# Interface variants of a minibinder against bacterial GrpE

GrpE is the bacterial nucleotide exchange factor for the chaperone DnaK. The site examined here was a largely helical surface, with nonpolar side chains along its middle and polar ones at its margins.

Target sequence: MPQKKKQEQDKAAAVNQVPQEEEASVAEKSEPSAEEVLAESQAEAQKNWDLYLRERAELENYRKRMQREKEDLARFANENLLRDMLPILDNLERAVDHAEQDQEGGLLEGVQMTLDQFRKTLERLGVVPVAAIGETFSPDCHEAMGQLESAEHAPNTVVQEMQKGYTLNDRLLRPALVMIAKAPADSSKD

Starting binder sequence: GDEEIAAFQKKLEAEVKKYDGEDGPLLLLVYASFRAMSAARPLLTKETRQRIMRVLLKSLPMMERLGASEELRRDFAKQVKELAQ

The 85-residue binder faced the target's Asn78–Leu125 region with helix 2, helix 3 and the loop between them. All structures and effects below are plausible predictions from a structural model, and none was checked by experiment. Each mutant was made from, and compared with, the best binder up to that point, called the parent sequence.

## Ala32→Val

Ala32, in binder helix 2, only grazed target Thr114, Phe118 and Thr121. Its replacement by valine was predicted to be strongly beneficial, and the mutant became the parent sequence. Val32 rested against target Gln117 and Phe118, suggesting that its branched side chain filled space that alanine had left empty.

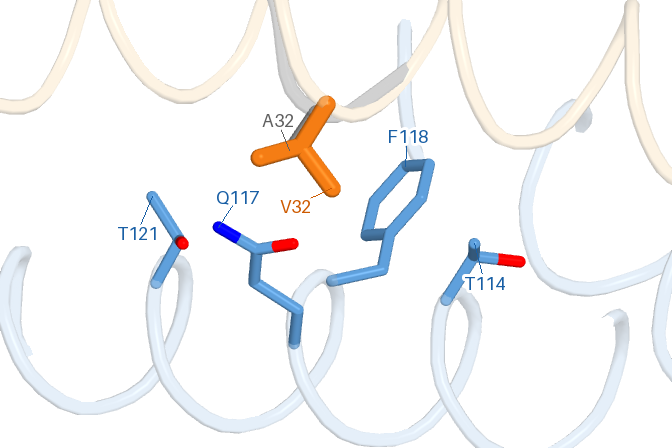
Ala32→Val, with the old side chain in gray, the new one in orange, and target Thr114, Gln117, Phe118 and Thr121 in blue. Dashes in these pictures mark polar contacts in a single prediction; the text counts only contacts that most of the models share.

## Leu43→Glu

Leu43, at the end of binder helix 2, lay against target Ala99 and Leu107. By the model, the glutamate mutant was far less likely to bind. Glu43 kept only the Leu107 contact, and contacts elsewhere with target Leu81, Leu92 and Phe118 were lost. A carboxylate was probably costly to bury in these nonpolar surroundings.

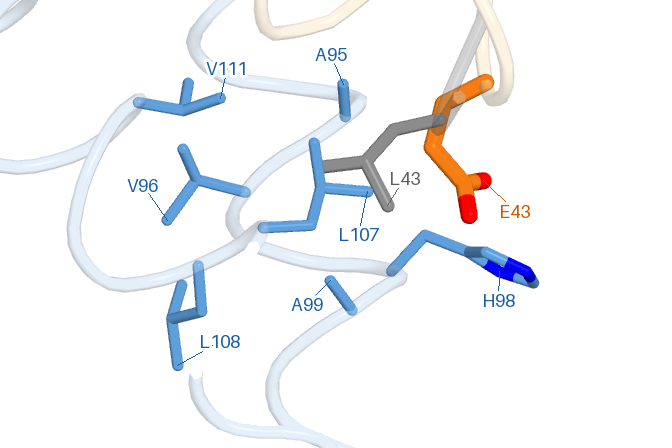
Leu43→Glu near target Ala95, Ala99, Leu107 and Val111.

## Ser33→Met + Ala39→Ser

In binder helix 2, Ser33 contacted target Phe118, while Ala39 lightly brushed target Leu107, Val111 and Thr114. The pair of edits was predicted to be neutral and was not retained. Met33 reached target Met85, Ile88 and Phe118, and Ser39 remained marginal. Binder Ile52 and Leu56 lost contact with target Leu92 and Ile88, respectively, which may have offset any gain.

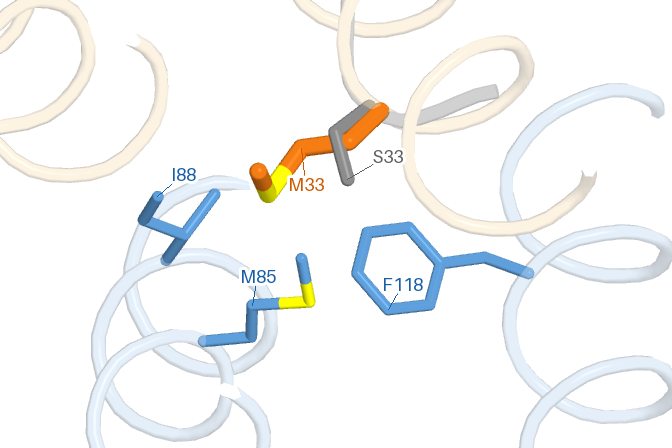
Ser33→Met with target Met85, Ile88 and Phe118.

## Arg35→Lys + Leu44→Trp

Arg35, in binder helix 2, hydrogen-bonded to target Gln117, and Leu44, in the loop, touched target Leu92. The combination was predicted to be beneficial, and both edits entered the parent sequence. Lys35 preserved the hydrogen bond, while Trp44 lay against target Asn91 and Leu92 and hydrogen-bonded to the Asn91 backbone. Several nearby contacts also shifted. The indole, offering both a broad surface and a donor, was a plausible source of the gain, although neither edit was tested alone.

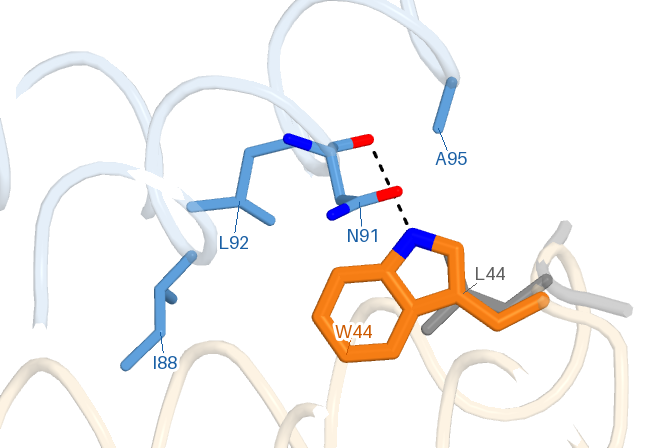
Leu44→Trp beside target Ile88, Asn91, Leu92 and Ala95.

## Pro25→Asp + Ile52→Phe

Pro25, in binder helix 2, met target Leu125, and Ile52, in helix 3, met target Ile88. This mutant was predicted to be strongly deleterious. The binder adopted a different orientation, with Asp25 faintly touching target His98 and Phe52 against target Thr114. A charge beside leucine, an oversized ring, or both may have disfavored the original arrangement.

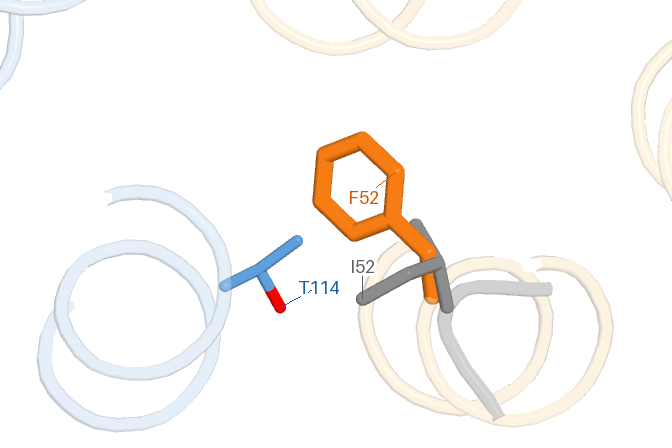
Ile52→Phe and target Thr114, with the parent binder superimposed on the mutant's pose.

## Leu26→Phe

Leu26, in binder helix 2, sat among target Asn78, Leu82 and Leu125. Phenylalanine made binding much less likely in the model, which could not place the mutant reliably. Since both residues are hydrophobic, the size or rigid shape of the ring was the probable difficulty.

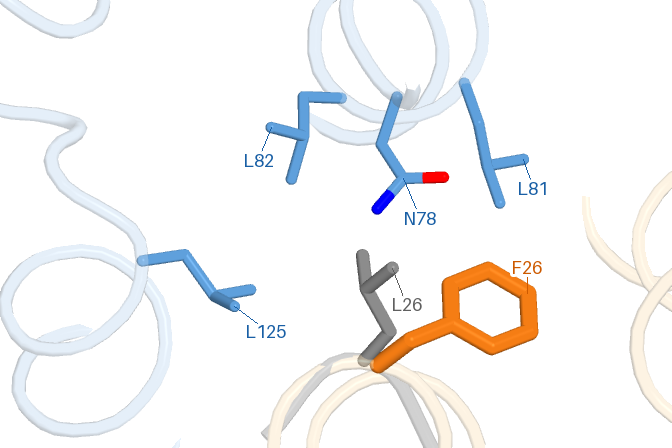
Leu26→Phe among target Asn78, Leu81, Leu82 and Leu125.

## Trp44→Ser + Met62→Trp

Binder Trp44 engaged target Asn91 and Leu92, and Met62, in helix 3, touched target Leu81. A strongly deleterious effect was predicted, and the binding geometry was left uncertain. Loss of the indole's packing and hydrogen bond could account for this, but so could crowding at position 62.

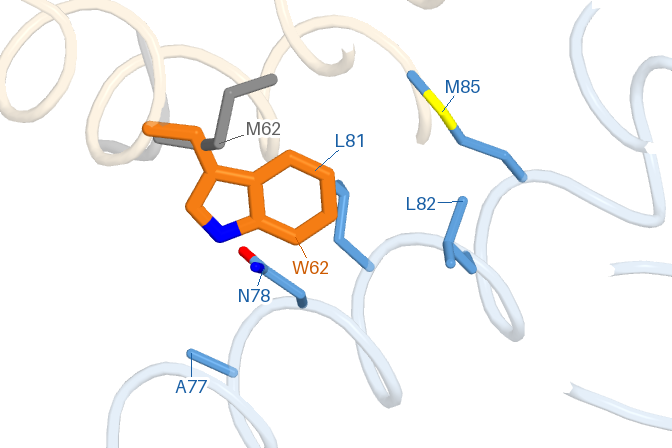
Met62→Trp, overlaid on the parent's pose, near target Asn78, Leu81 and Met85.

## Thr48→His + Val55→Phe

Along binder helix 3, Thr48 contacted target Asn91, and Val55 contacted target Met85 and Ile88. The model rated this mutant far less likely to bind and gave no dependable complex. Both edits introduced rings where compact side chains had been, possibly holding the helix away from the target.

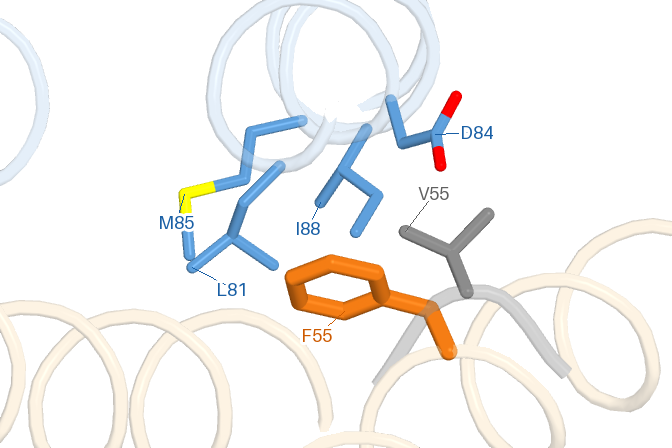
Val55→Phe with target Leu81, Asp84, Met85 and Ile88.

## Leu28→Lys

Leu28, in binder helix 2, leaned on target Thr121. Lysine was predicted to be neutral, so the parent sequence stayed as it was. Lys28 maintained the contact, presumably through its aliphatic stem, leaving its charge in solvent.

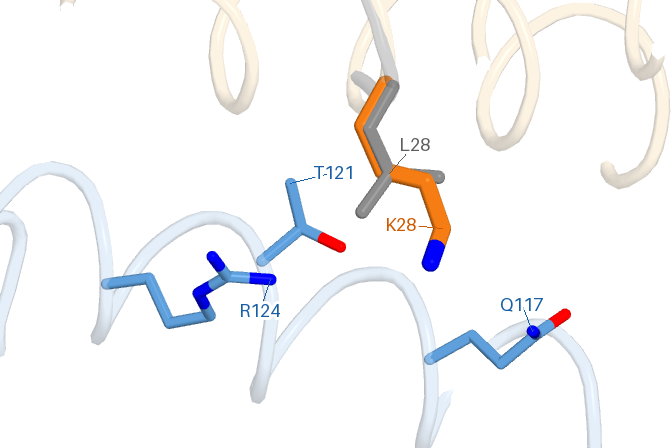
Leu28→Lys near target Gln117, Thr121 and Arg124.

## Val32→Ser

Binder Val32 was seated against target Gln117 and Phe118. The edit to serine was predicted to be highly deleterious, with no well-defined binding mode. Serine probably both removed nonpolar packing and placed a poorly satisfied hydroxyl in the interface.

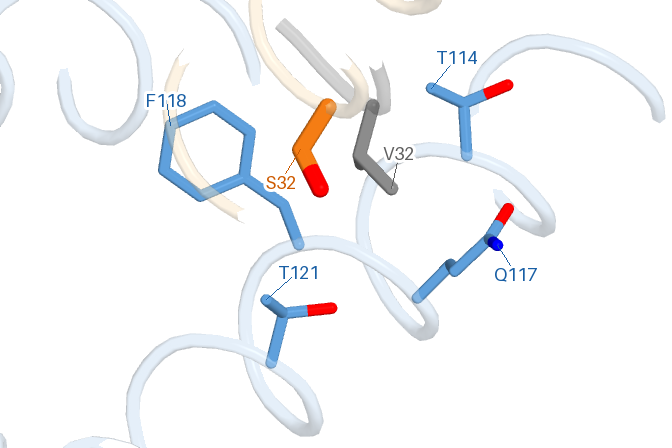
Val32→Ser, overlaid on the parent's pose, with target Gln117 and Phe118.

## Thr48→Gln + Ser59→Ile

In binder helix 3, Thr48 touched target Asn91, and Ser59 touched target Leu81. The mutant was less likely to bind, by the model. Gln48 scarcely reached Asn91, and Ile59 contacted target Met85 instead of Leu81. Binder Val55 gained target Asp84, but helix 2 lost contacts with target Leu92, Leu107 and Val111, suggesting that changes on one helix disturbed the seating of the other.

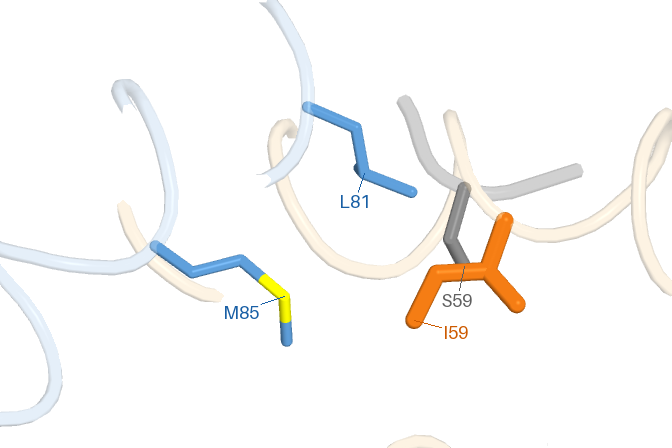
Ser59→Ile beside target Leu81 and Met85.

## Leu43→Arg + Ile52→Lys

Binder Leu43 lay against target Ala95 and Leu107, and binder Ile52 against target Ile88. Together the edits were predicted to be strongly deleterious, and no trustworthy placement emerged. Both put charges against nonpolar surface. The result was consistent with the earlier glutamate mutant at position 43, although the two edits could not be separated.

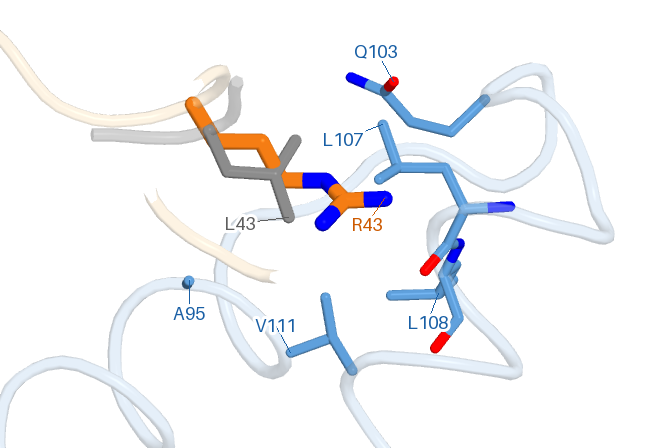
Leu43→Arg, overlaid on the parent's pose, near target Ala95, Leu107 and Val111.

## Leu28→Arg + Ala40→Leu

In binder helix 2, Leu28 contacted target Thr121, and Ala40 contacted target Val111. Predicted binding became far less likely, and the model did not settle on a reliable complex. Because position 28 had tolerated lysine, added bulk at position 40 was the more plausible cause, though it was not isolated.

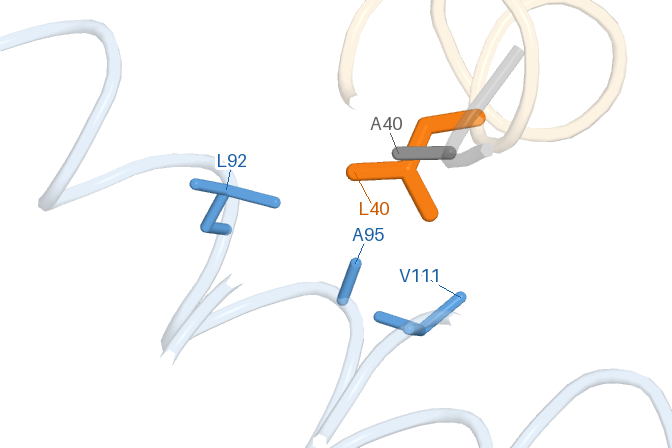
Ala40→Leu with target Leu92, Ala95 and Val111.

## Pro25→Leu + Arg51→Glu

Binder Pro25 touched target Leu125, whereas Arg51, in helix 3, had no persistent partner on the target. These edits were predicted to be beneficial and were carried into the parent sequence. Leu25 covered target Arg124 as well as Leu125, Glu51 skimmed target Pro87 and Asn91, and binder Ile52 gained a contact with Asn91. Broader packing at position 25 may have helped, but the charge reversal could also have contributed.

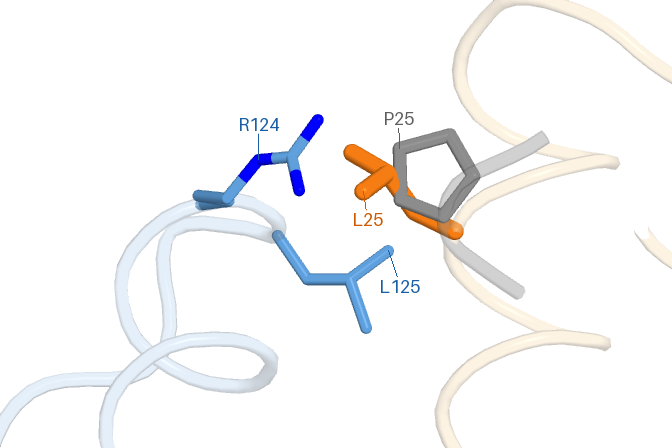
Pro25→Leu beside target Arg124 and Leu125.

## Pro42→Val + Met62→Ser

Pro42, in binder helix 2, met target Leu107, and binder Met62 met target Leu81. The predicted effect was neutral, and neither edit was kept. Both new residues held the same partners, with some contacts exchanged around target Leu81 and Met85. Neither position appeared to depend on its original side chain.

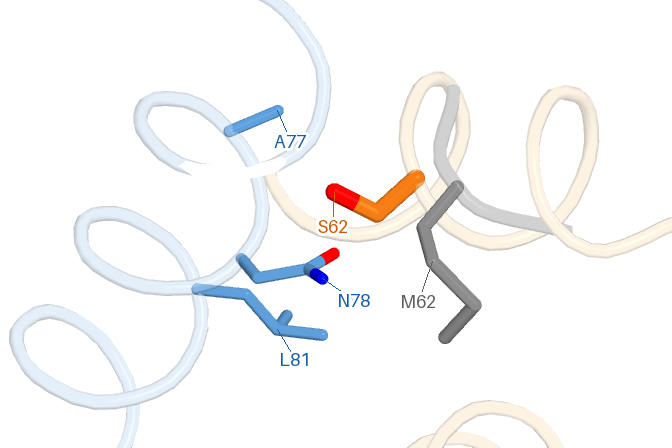
Met62→Ser near target Ala77, Asn78 and Leu81.

## Val32→Gly

In the parent sequence, Val32 still abutted target Gln117 and Phe118. Glycine was predicted to be deleterious. It made only glancing contact with target Thr114 and Phe118, much as alanine had. The edit likely reopened a gap and may also have weakened the helix.

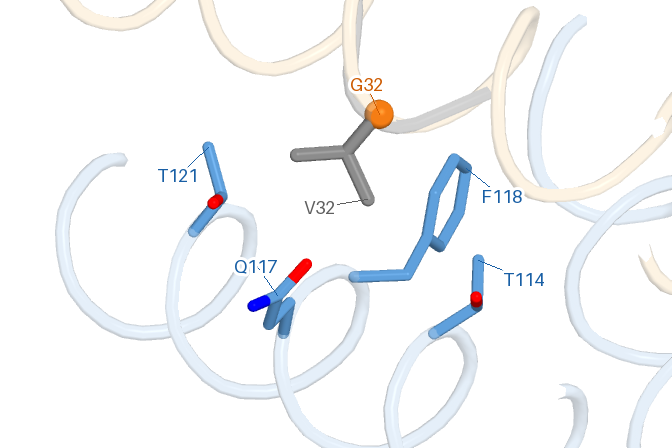
Val32→Gly with target Thr114, Gln117, Phe118 and Thr121.

## Leu25→Glu + Ala39→Ile

Binder Leu25 lay on target Arg124 and Leu125, and binder Ala39 on target Val111. By the model, the mutant was about as likely to bind as the parent sequence, which was retained. Glu25 kept both contacts and added a salt bridge to Arg124, while Ile39 touched target Gly110 and Val111. These gains may have been cancelled as binder Ala40 and Pro42 disengaged from target Val111 and Leu107.

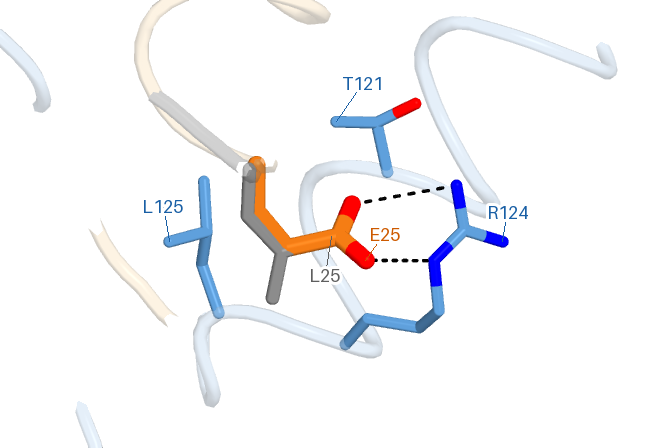
Leu25→Glu beside target Thr121, Arg124 and Leu125.

## Leu28→Phe + Ala40→Leu

Binder Leu28 and Ala40 touched target Thr121 and Val111, respectively. The prediction for this pair was deleterious. Phe28 kept Thr121, and Leu40 added target Ala95. Despite further gains at binder positions 25 and 33, binder Leu29, Ala39 and Pro42 lost contacts with target Leu125, Val111 and Leu107. Leu40 may have acted as a wedge, as both mutants carrying it fared poorly, but each also altered position 28.

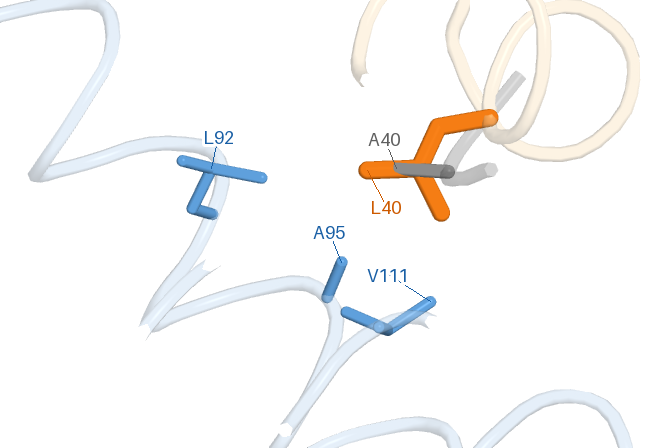
Ala40→Leu near target Leu92, Ala95 and Val111.

## Final design and the preferences of the site

The best design carried Pro25→Leu + Ala32→Val + Arg35→Lys + Leu44→Trp + Arg51→Glu. By the model, it was far more likely to bind than the starting design, and its interface was predicted with confidence.

Final binder sequence: GDEEIAAFQKKLEAEVKKYDGEDGLLLLLVYVSFKAMSAARPLWTKETRQEIMRVLLKSLPMMERLGASEELRRDFAKQVKELAQ

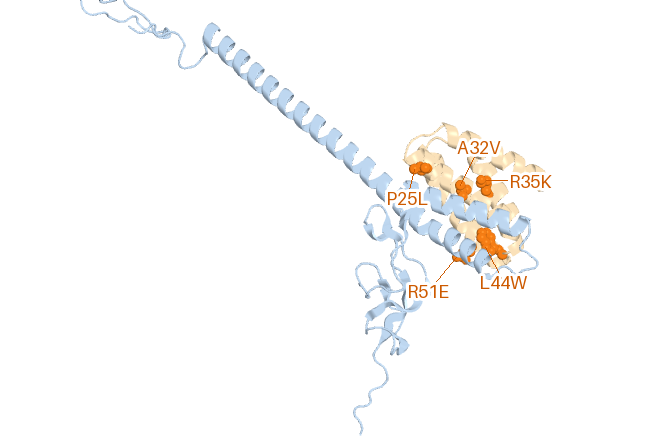
The final complex, with the target in pale blue, the binder in pale orange and side chains differing from the start as orange spheres.

The predictions favored a closely fitted hydrophobic face spread over two binder helices. On helix 2, Leu26 and the unvaried Leu29 covered the patch formed by target Leu82, Met85, Phe118 and Leu125. Single edits gave the clearest preferences: valine over alanine, serine or glycine at position 32, leucine over phenylalanine at 26, and leucine over glutamate at 43. On helix 3, the aliphatic Ile52, Val55 and Leu56 gathered around target Ile88.

Polar interactions bordered this face, with binder Lys35, Lys58 and Arg65 paired to target Gln117, Asp84 and Asn78. Paired edits supported, less directly, tryptophan at binder position 44 against target Asn91 and Leu92, and a side chain at 25 long enough to reach target Arg124. Binder positions 28, 33, 39, 42 and 62 accepted some substitutions without a net predicted gain.

The predictions disfavored charges facing the nonpolar surface at binder positions 43 and possibly 52, and extra bulk at 26 and, less certainly, at 40, 48, 52 and 55. New local contacts were not sufficient for a predicted benefit, and often came with a loss of packing elsewhere.